Biochemist: The target is an EF-hand domain-containing protein from Glomeraceae, possibly just one domain of it: MSLNNNNISNDDENFLKDFLKDFYRQIIKIENYKKIENILIDWIKDYFIIKEKNSLMILQLMENHEEKENWFSSLIGFFYEFDIDDNNIMDKNKSLNFYLLSINNYKDKKLNSMYQLLNIIISKYLLSFYYYKDIISL

The starting binder is an antibody Fv: VH: QVQLQESGGGLVNLGGSMTLSCVASGFDFEFYSMSWVRQTPEKTLELVAAIRARRGKKYYPDTLKGRVTISRDNAKKTLYLQMSSLNFEDTALYYCARATNGNHLLTYWGQGTTVTVSS VL: DIELTQSPPSLPVSLGDQVSISCRSSQSLVNSRGNNLLHWYLQKPGQSPKLVIYKASKLYSGVPDRFSGSGSGTDFTLKISRVAAEDLGLYFCSQYLQYPTTFGSGTKLEIK

The predicted pose of the binder on its target:
Amino acid sequence: MSLNNNNISNDDENFLKDFLKDFYRQIIKIENYKKIENILIDWIKDYFIIKEKNSLMILQLMENHEEKENWFSSLIGFFYEFDIDDNNIMDKNKSLNFYLLSINNYKDKKLNSMYQLLNIIISKYLLSFYYYKDIISL
Amino acid sequence: QVQLQESGGGLVNLGGSMTLSCVASGFDFEFYSMSWVRQTPEKTLELVAAIRARRGKKYYPDTLKGRVTISRDNAKKTLYLQMSSLNFEDTALYYCARATNGNHLLTYWGQGTTVTVSS
Amino acid sequence: DIELTQSPPSLPVSLGDQVSISCRSSQSLVNSRGNNLLHWYLQKPGQSPKLVIYKASKLYSGVPDRFSGSGSGTDFTLKISRVAAEDLGLYFCSQYLQYPTTFGSGTKLEIK
């Protein structure tokens, strides 16, 4: 897909929605909370290998999506917290801001899709773990 | 359909130079790390060069550094390999390959272009 | 550079045989997350290499389940439970723990 992305294909749209749902499903399956981040990072890498997707392209698709803040801010934040495929994009401050976006945008607004709900749940989950790491790293 | 088509191989004199090209189609070329891998007549595989996505960082094995240059033209969806000071050990089938996860796995390989160094 | 030593270099078989191919690394291929970054490729006659197994034991998409991979650290094995004609060719192990990516010397799987 071109960087002049005038049209996001239905296949790309469906992939992003499935990715969000499947990421959430992975979160609820995790039993070893001490390795949560490593499990999720490795799962994304395997998911993209099997689905034949490029992580930088998927990040750009999410960032250019009209619902990026309401549906995908959790995943965008996760990509910036971790450099999944050595793209040299790690930015912990940007990651924090993206996790907070879905939470802050919701407070005075009604939910209007399942994807917004999933995004908020995932953002809260990842944000709580983000703060845990900051405490430990002191 | 992901396709990688190498060209520019052939017979070259000892000490000479040549440029290989790889034209990509069926995917958004600029988002993918690309590599050149060669296969010797003994069937040994060796990384020649790699380049990250977009205007990405270039990587070379120490043994080839200084005589090999990888580059990409994202507008033309073309990967290049420039080689100089060619010796007999450079005789090989040169593959263009695309990584699926940044520069992690080489999941798509072209058909290759043969370089033969002669005196 | 990380050296990968494959054995045997040639493996004559009959169709239906169970076979094993070995790859030994000069250093551990375990990354900081505990993954073994060893991959297996098959190059069929007249074709370019294709990925079979990644991260030592994971089957790539479309690869039959008669293929399996095992091992950890420095010692790795590819197994084929019932060799089919389409499994014949050159097998390479490869590592991506550090640059440059390196390959094993290859194992040729061929009919007796």

Where does it sit?

Structural biologist: All structures and outcomes here are computed, not measured in any assay. Antibody residues are marked HC or LC and numbered sequentially along each chain; unmarked residues are the target's. The LC meets a helix carrying Asp42, Lys45, Asp46 and Ile49, while the HC covers Glu52 to Gln60 and the loop around Asp85. Each candidate is compared with the template, the best design so far.

Biochemist: HC Tyr32 rests on Asn54, HC Asn101 on Asp85, and HC Gly102 grazes Asp85 and Asn87. Do HC p.Tyr32Pro, p.Asn101Phe and p.Gly102Arg improve the binder?

Structural biologist: It appears not; predicted binding worsens greatly, with no reliable pose. Proline may distort its loop, or the bulkier residues may crowd the site.

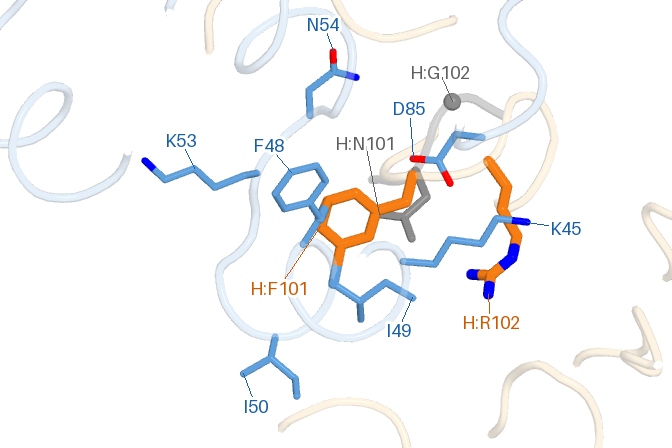
HC p.Asn101Phe and p.Gly102Arg near Lys45, Ile49, Asn54 and Asp85, with old side chains gray, new ones orange and target residues blue. Each close-up shows one of several predicted models, with close polar atoms joined by dashes; the text goes by what most predictions agree on, which may be fewer bonds.

Biochemist: HC Glu30 has no stable contact, HC Arg54 brushes Leu56 and Gln60, and LC framework Tyr54 lies against Ile49 and Ile50. Are HC p.Glu30Leu, HC p.Arg54Trp and LC p.Tyr54Asn harmful or helpful?

Structural biologist: Very harmful in the prediction, which finds no convincing placement. A small amide may cover those isoleucines poorly, though no swap is isolated.

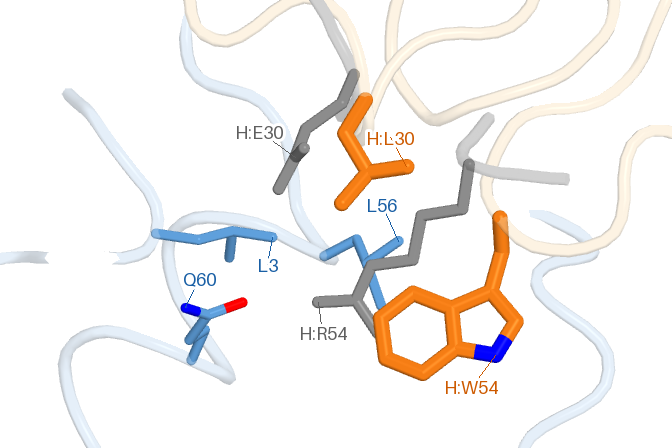
HC p.Arg54Trp and p.Glu30Leu, laid onto the earlier pose, with Leu56 and Gln60.

Biochemist: LC Arg33 touches Asn38 and Ile41 and pairs with Asp42, close to the similarly charged Lys45. Is LC p.Arg33His, with HC p.Tyr32Gln beside Asn54, likely to strengthen binding?

Structural biologist: No, it is predicted to weaken sharply, and the pose becomes uncertain. Histidine, shorter and mostly neutral, probably cannot keep that salt bridge, and the tyrosine ring goes too.

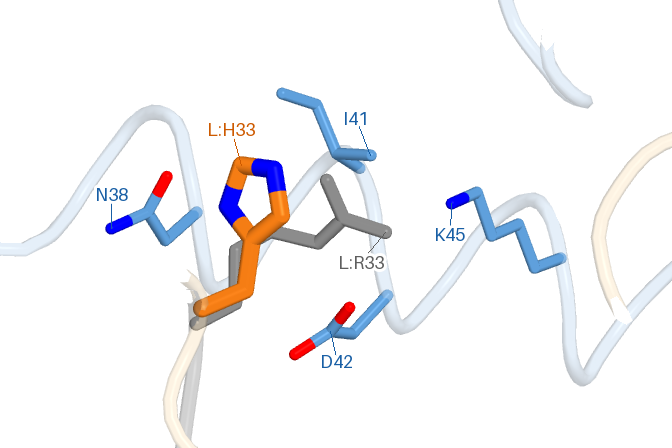
LC p.Arg33His with Asn38, Ile41, Asp42 and Lys45.

Biochemist: HC Leu105 covers Ile49, and LC Lys58 forms a salt bridge with Asp46. How would HC p.Leu105Gln and LC p.Lys58Ser change engagement?

Structural biologist: They greatly weaken modelled engagement, leaving no dependable pose. Giving up both a hydrophobic contact and a charge pair plausibly explains it.

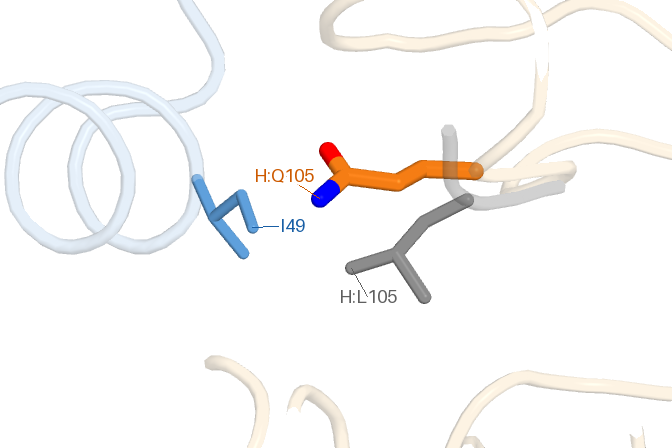
HC p.Leu105Gln with Ile49.

Biochemist: In CDR-H3, HC Asn101 leans on Asp85, which HC Asn103 scarcely reaches. Do HC p.Asn101Asp and p.Asn103Tyr improve the binder?

Structural biologist: It appears so; predicted binding improves, and this becomes the template. HC Asp101 hydrogen-bonds to Asn54 and Ser55. HC Tyr103 hydrogen-bonds to Asp42 and lies over Lys45 and Ile49, although LC Tyr54 loses Ile50. An aromatic ring suits those aliphatic surfaces, but either swap could be responsible.

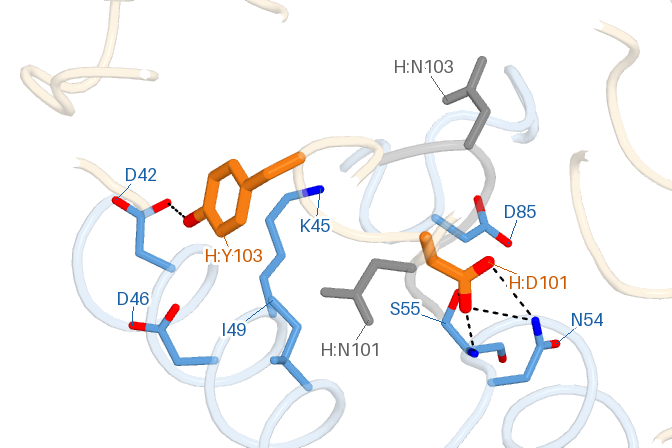
HC p.Asn101Asp and p.Asn103Tyr with Asp42, Lys45, Ile49, Asn54 and Ser55.

Biochemist: HC Arg52 bonds to the Asp86 backbone, HC Asp101 holds Asn54 and Ser55, and HC Gly102 now skims Lys45 and Ile49. Are HC p.Arg52Lys, p.Asp101Asn and p.Gly102His harmful or helpful?

Structural biologist: Helpful, by prediction, and all carry forward. HC His102 nestles against Lys45 and Ile84 and hydrogen-bonds to the Ile84 backbone. HC Asn101 keeps the Asn54 bond, HC Lys52 hardly reaches Asp86, and HC Tyr103 loses its Asp42 bond. Filling space that glycine left empty may outweigh the losses.

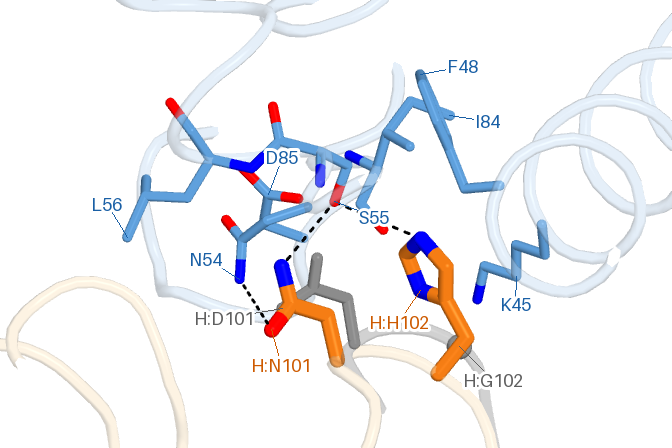
HC p.Asp101Asn and p.Gly102His with Lys45, Phe48, Asn54 and Ile84.

Biochemist: HC Asn101 bonds to Asn54, while HC Thr100 and LC Asn31 lack lasting contacts. Are HC p.Thr100Asn, HC p.Asn101Asp and LC p.Asn31Asp likely to strengthen binding?

Structural biologist: No, the prediction is about neutral, so the template stays. HC Asp101 trades Asn54 for Asp85, HC Asn100 grazes Ile49, and LC Asp31 stays clear. HC Lys52 gains a bond to the Asp85 backbone, and HC His102 reaches Ile49 and the Lys53 backbone. Gains and losses seem to cancel.

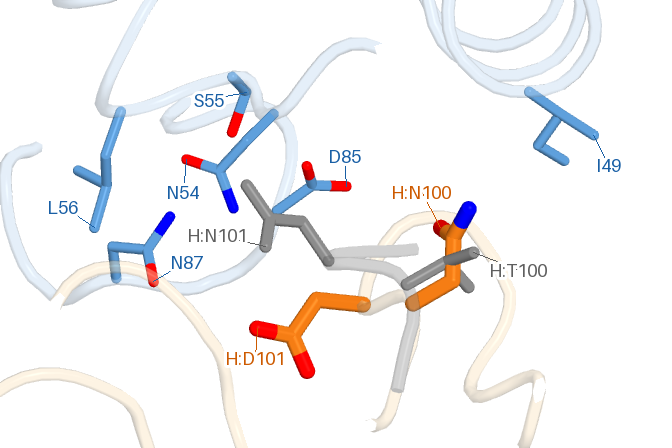
HC p.Asn101Asp and p.Thr100Asn with Ile49, Asn54 and Asp85.

Biochemist: HC Tyr103 covers Lys45 and Ile49, and HC Tyr108 hydrogen-bonds to Glu52. How would HC p.Tyr103Arg and p.Tyr108Phe change engagement?

Structural biologist: Predicted engagement drops steeply. HC Arg103 leaves the helix to pair with Asp86, and HC Phe108, lacking the hydroxyl, loses Glu52. The new salt bridge apparently cannot compensate.

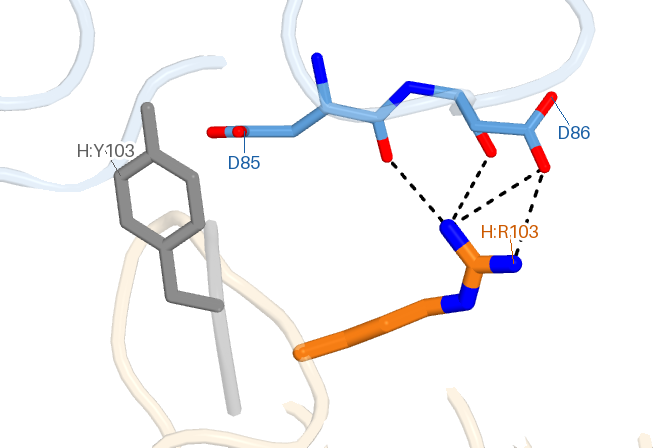
HC p.Tyr103Arg with Asp85 and Asp86, the old binder laid onto the new pose.

Biochemist: HC Tyr32 sits on Asn54, HC Lys52 brushes Asp86, and HC Tyr103 lies on the helix. Do HC p.Tyr32Lys, p.Lys52Arg and p.Tyr103Lys improve the binder?

Structural biologist: It appears not; predicted binding is much worse, without a trustworthy pose. Earlier templates carry HC Arg52, so I suspect the lost rings, and perhaps repulsion between HC Lys103 and Lys45.

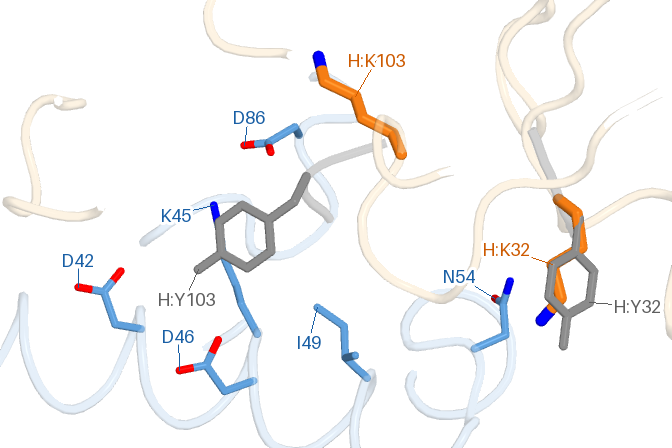
HC p.Tyr103Lys and p.Tyr32Lys, laid onto the earlier pose, with Lys45, Ile49 and Asn54.

Biochemist: HC Phe31 contacts Leu56, Met57 and Gln60, with a backbone hydrogen bond to Asn54. HC Leu105 meets Ile49, and LC Ser61 skims Glu52. Are HC p.Phe31Pro, HC p.Leu105Tyr and LC p.Ser61Asp harmful or helpful?

Structural biologist: Severely harmful in the model, with no settled pose. Proline could disturb the backbone bond, tyrosine could crowd Ile49, and aspartate could repel Glu52.

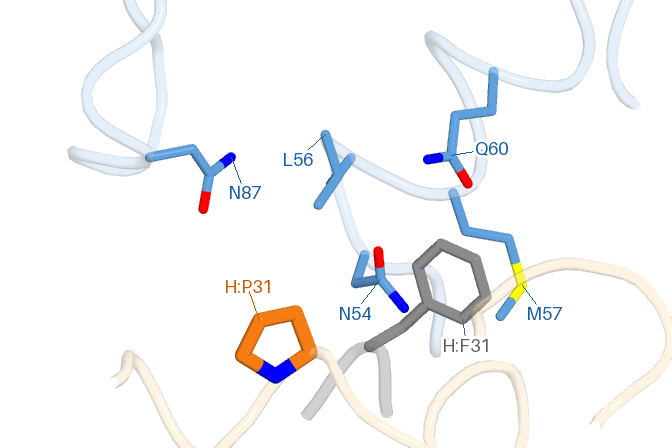
HC p.Phe31Pro with Asn54, Leu56, Met57 and Gln60.

Biochemist: In this template HC Arg54 hydrogen-bonds to Gln60, which HC Phe31 also touches. Are HC p.Phe31Thr and p.Arg54Tyr likely to strengthen binding?

Structural biologist: No, they are predicted to weaken it. HC Thr31 keeps the backbone bond and Met57 but loses Leu56 and Gln60. HC Tyr54 reaches both, yet apparently cannot replace the phenylalanine's hydrophobic cover.

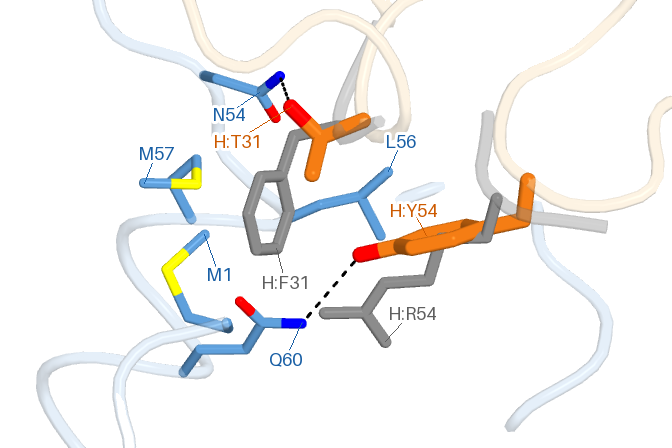
HC p.Phe31Thr and p.Arg54Tyr with Asn54, Leu56, Met57 and Gln60.

Biochemist: HC Asn101 bonds to Asn54, and HC Tyr103 rests on Lys45 and Ile49. How would HC p.Asn101Tyr and p.Tyr103His change engagement?

Structural biologist: They are expected to weaken it greatly. HC Tyr101 takes over Lys45 and Ile49, HC His103 disengages, and HC His102 loses Lys45, though HC Thr100 gains Ile49. The large ring seems to displace its neighbours while sacrificing the Asn54 bond.

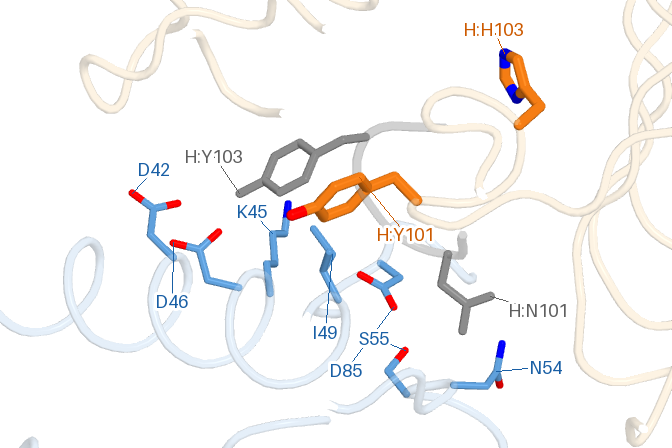
HC p.Asn101Tyr and p.Tyr103His with Lys45, Ile49 and Asn54.

Biochemist: With HC Tyr32 on Asn54 and HC Arg54 bonded to Gln60, do HC p.Tyr32Met and p.Arg54Tyr improve the binder?

Structural biologist: It appears not; predicted binding falls a long way. HC Met32 only grazes Asn54, and HC Tyr54 lies against Leu56, Asn87 and Ile89 without the Gln60 bond. A flexible chain may be a poor substitute for the flat ring on Asn54.

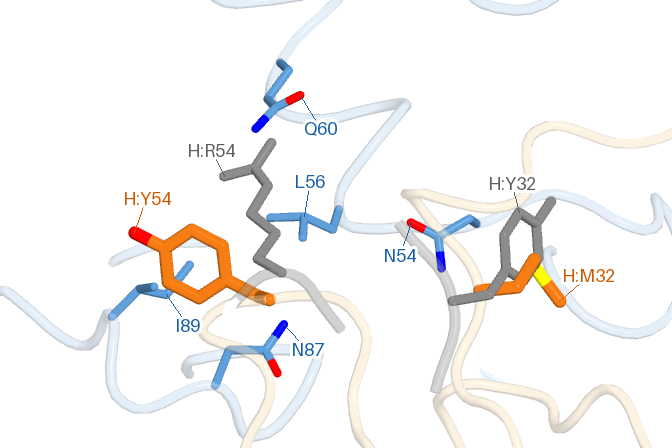
HC p.Arg54Tyr and p.Tyr32Met with Asn54, Leu56, Asn87 and Ile89.

Biochemist: At those same contacts with Asn54 and Gln60, are HC p.Tyr32Ala and p.Arg54Thr harmful or helpful?

Structural biologist: Harmful, the model says. HC Ala32 scarcely reaches Asn54, and HC Thr54 holds nothing. Every candidate replacing HC Tyr32 has fared worse, suggesting the ring matters, though it never changes alone.

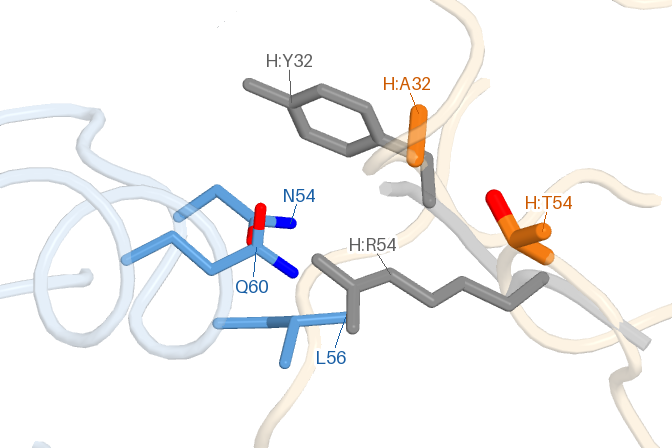
HC p.Arg54Thr and p.Tyr32Ala with Asn54, Leu56 and Gln60.

Biochemist: HC Arg54 bonds to Gln60, HC His104 has no stable partner, and LC Ser61 just brushes Glu52. Are HC p.Arg54Ile, HC p.His104Asn and LC p.Ser61Asn likely to strengthen binding?

Structural biologist: Yes, the prediction improves, and this becomes the template. LC Asn61 settles against Ile50 and hydrogen-bonds to its backbone and to Glu52. HC Ile54 merely skims Leu56, and HC Asn104 stays free. The longer, neutral amide is the likeliest contributor, though it isn't tested alone.

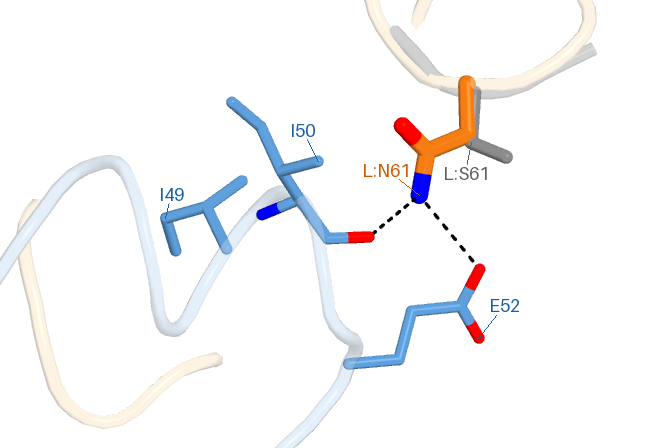
LC p.Ser61Asn with Ile49, Ile50 and Glu52.

Biochemist: HC Leu105 covers Ile49, and LC Arg33 touches Asn38 and Ile41 while pairing with Asp42. How would HC p.Leu105Met and LC p.Arg33Tyr change engagement?

Structural biologist: They weaken it in the prediction. HC Met105 keeps Ile49, and LC Tyr33 keeps Asn38 and Ile41, but the salt bridge goes. Elsewhere, HC His102 loses a bond to Asp86, LC Tyr60 leaves Ile49, and LC Asn61 loosens from Ile50. Pairing with Asp42 seems worth tolerating Lys45 nearby.

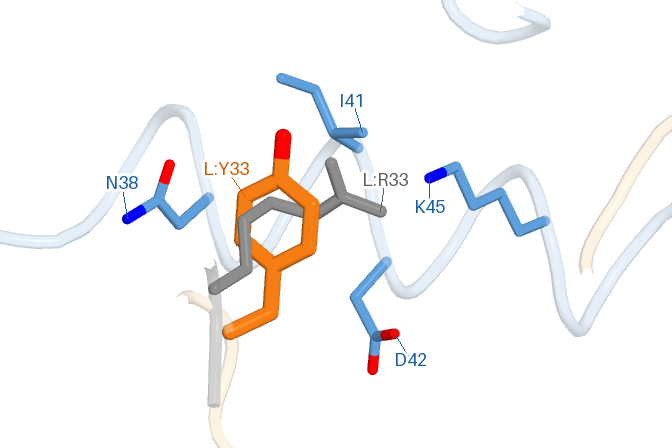
LC p.Arg33Tyr with Asn38, Ile41, Asp42 and Lys45.

Biochemist: HC Thr100 now rests on Ile49, while HC Glu30 and LC Gln98 have no regular contacts. Do HC p.Glu30Ile, HC p.Thr100Asn and LC p.Gln98Lys improve the binder?

Structural biologist: It appears not; predicted binding worsens. HC Asn100 hardly reaches Ile49, and the other new residues stay clear. Despite some added packing, the HC bonds to Ser55 and Asp86 disappear, as does the LC Lys58 salt bridge. The swapped residues' own contacts don't readily explain those losses.

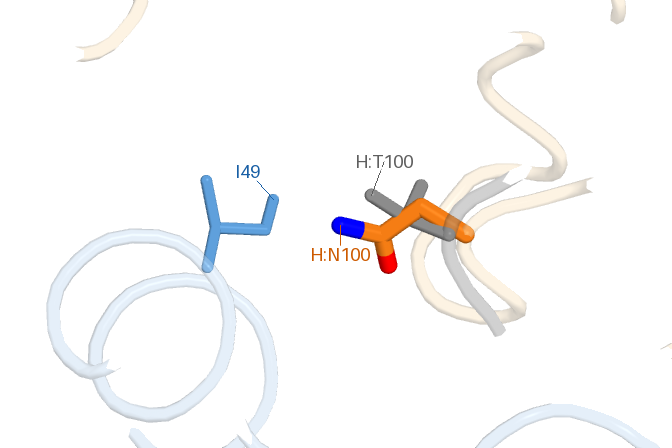
HC p.Thr100Asn with Ile49.

Biochemist: Which design comes out best?

Structural biologist: The one carrying HC p.Arg52Lys, p.Arg54Ile, p.Gly102His, p.Asn103Tyr and p.His104Asn, plus LC p.Ser61Asn. It is predicted to bind far better than the start, with a confidently modelled interface: VH: QVQLQESGGGLVNLGGSMTLSCVASGFDFEFYSMSWVRQTPEKTLELVAAIKAIRGKKYYPDTLKGRVTISRDNAKKTLYLQMSSLNFEDTALYYCARATNHYNLLTYWGQGTTVTVSS VL: DIELTQSPPSLPVSLGDQVSISCRSSQSLVNSRGNNLLHWYLQKPGQSPKLVIYKASKLYNGVPDRFSGSGSGTDFTLKISRVAAEDLGLYFCSQYLQYPTTFGSGTKLEIK

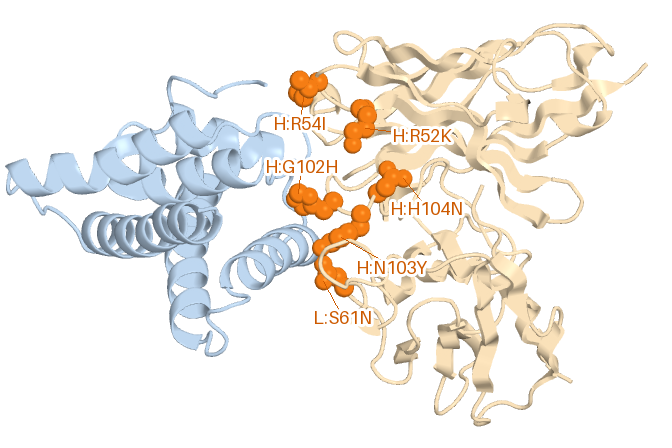
The final complex, target pale blue and binder pale orange, with side chains that differ from the start as orange spheres.

Biochemist: What does this target want from a binder?

Structural biologist: The predictions favor positive partners for the helix's acids: LC Arg33 for Asp42, and LC Lys55 and Lys58 for Asp46. They favor hydrophobic cover for Ile49 from HC Leu105, LC Tyr54 and LC Tyr60, and aromatic rings at HC Phe31 and Tyr32 over Asn54, Leu56 and Met57.

In CDR-H3, they favor a small polar residue at HC 101 near Ser55, tyrosine at HC 103 on Lys45, and histidine at HC 102, which fits among Lys45, Phe48, Ile84 and Asp85 while bonding to Ser55 and Asp86. Glu52 suits neutral hydrogen-bond donors, HC Tyr108 and LC Asn61.

Since the swaps come in groups, the cautions are inferences. The predictions argue against removing the CDR-H1 rings or those LC positive charges, and against an aromatic at HC 101, a positive charge at HC 103 or an acid beside Glu52.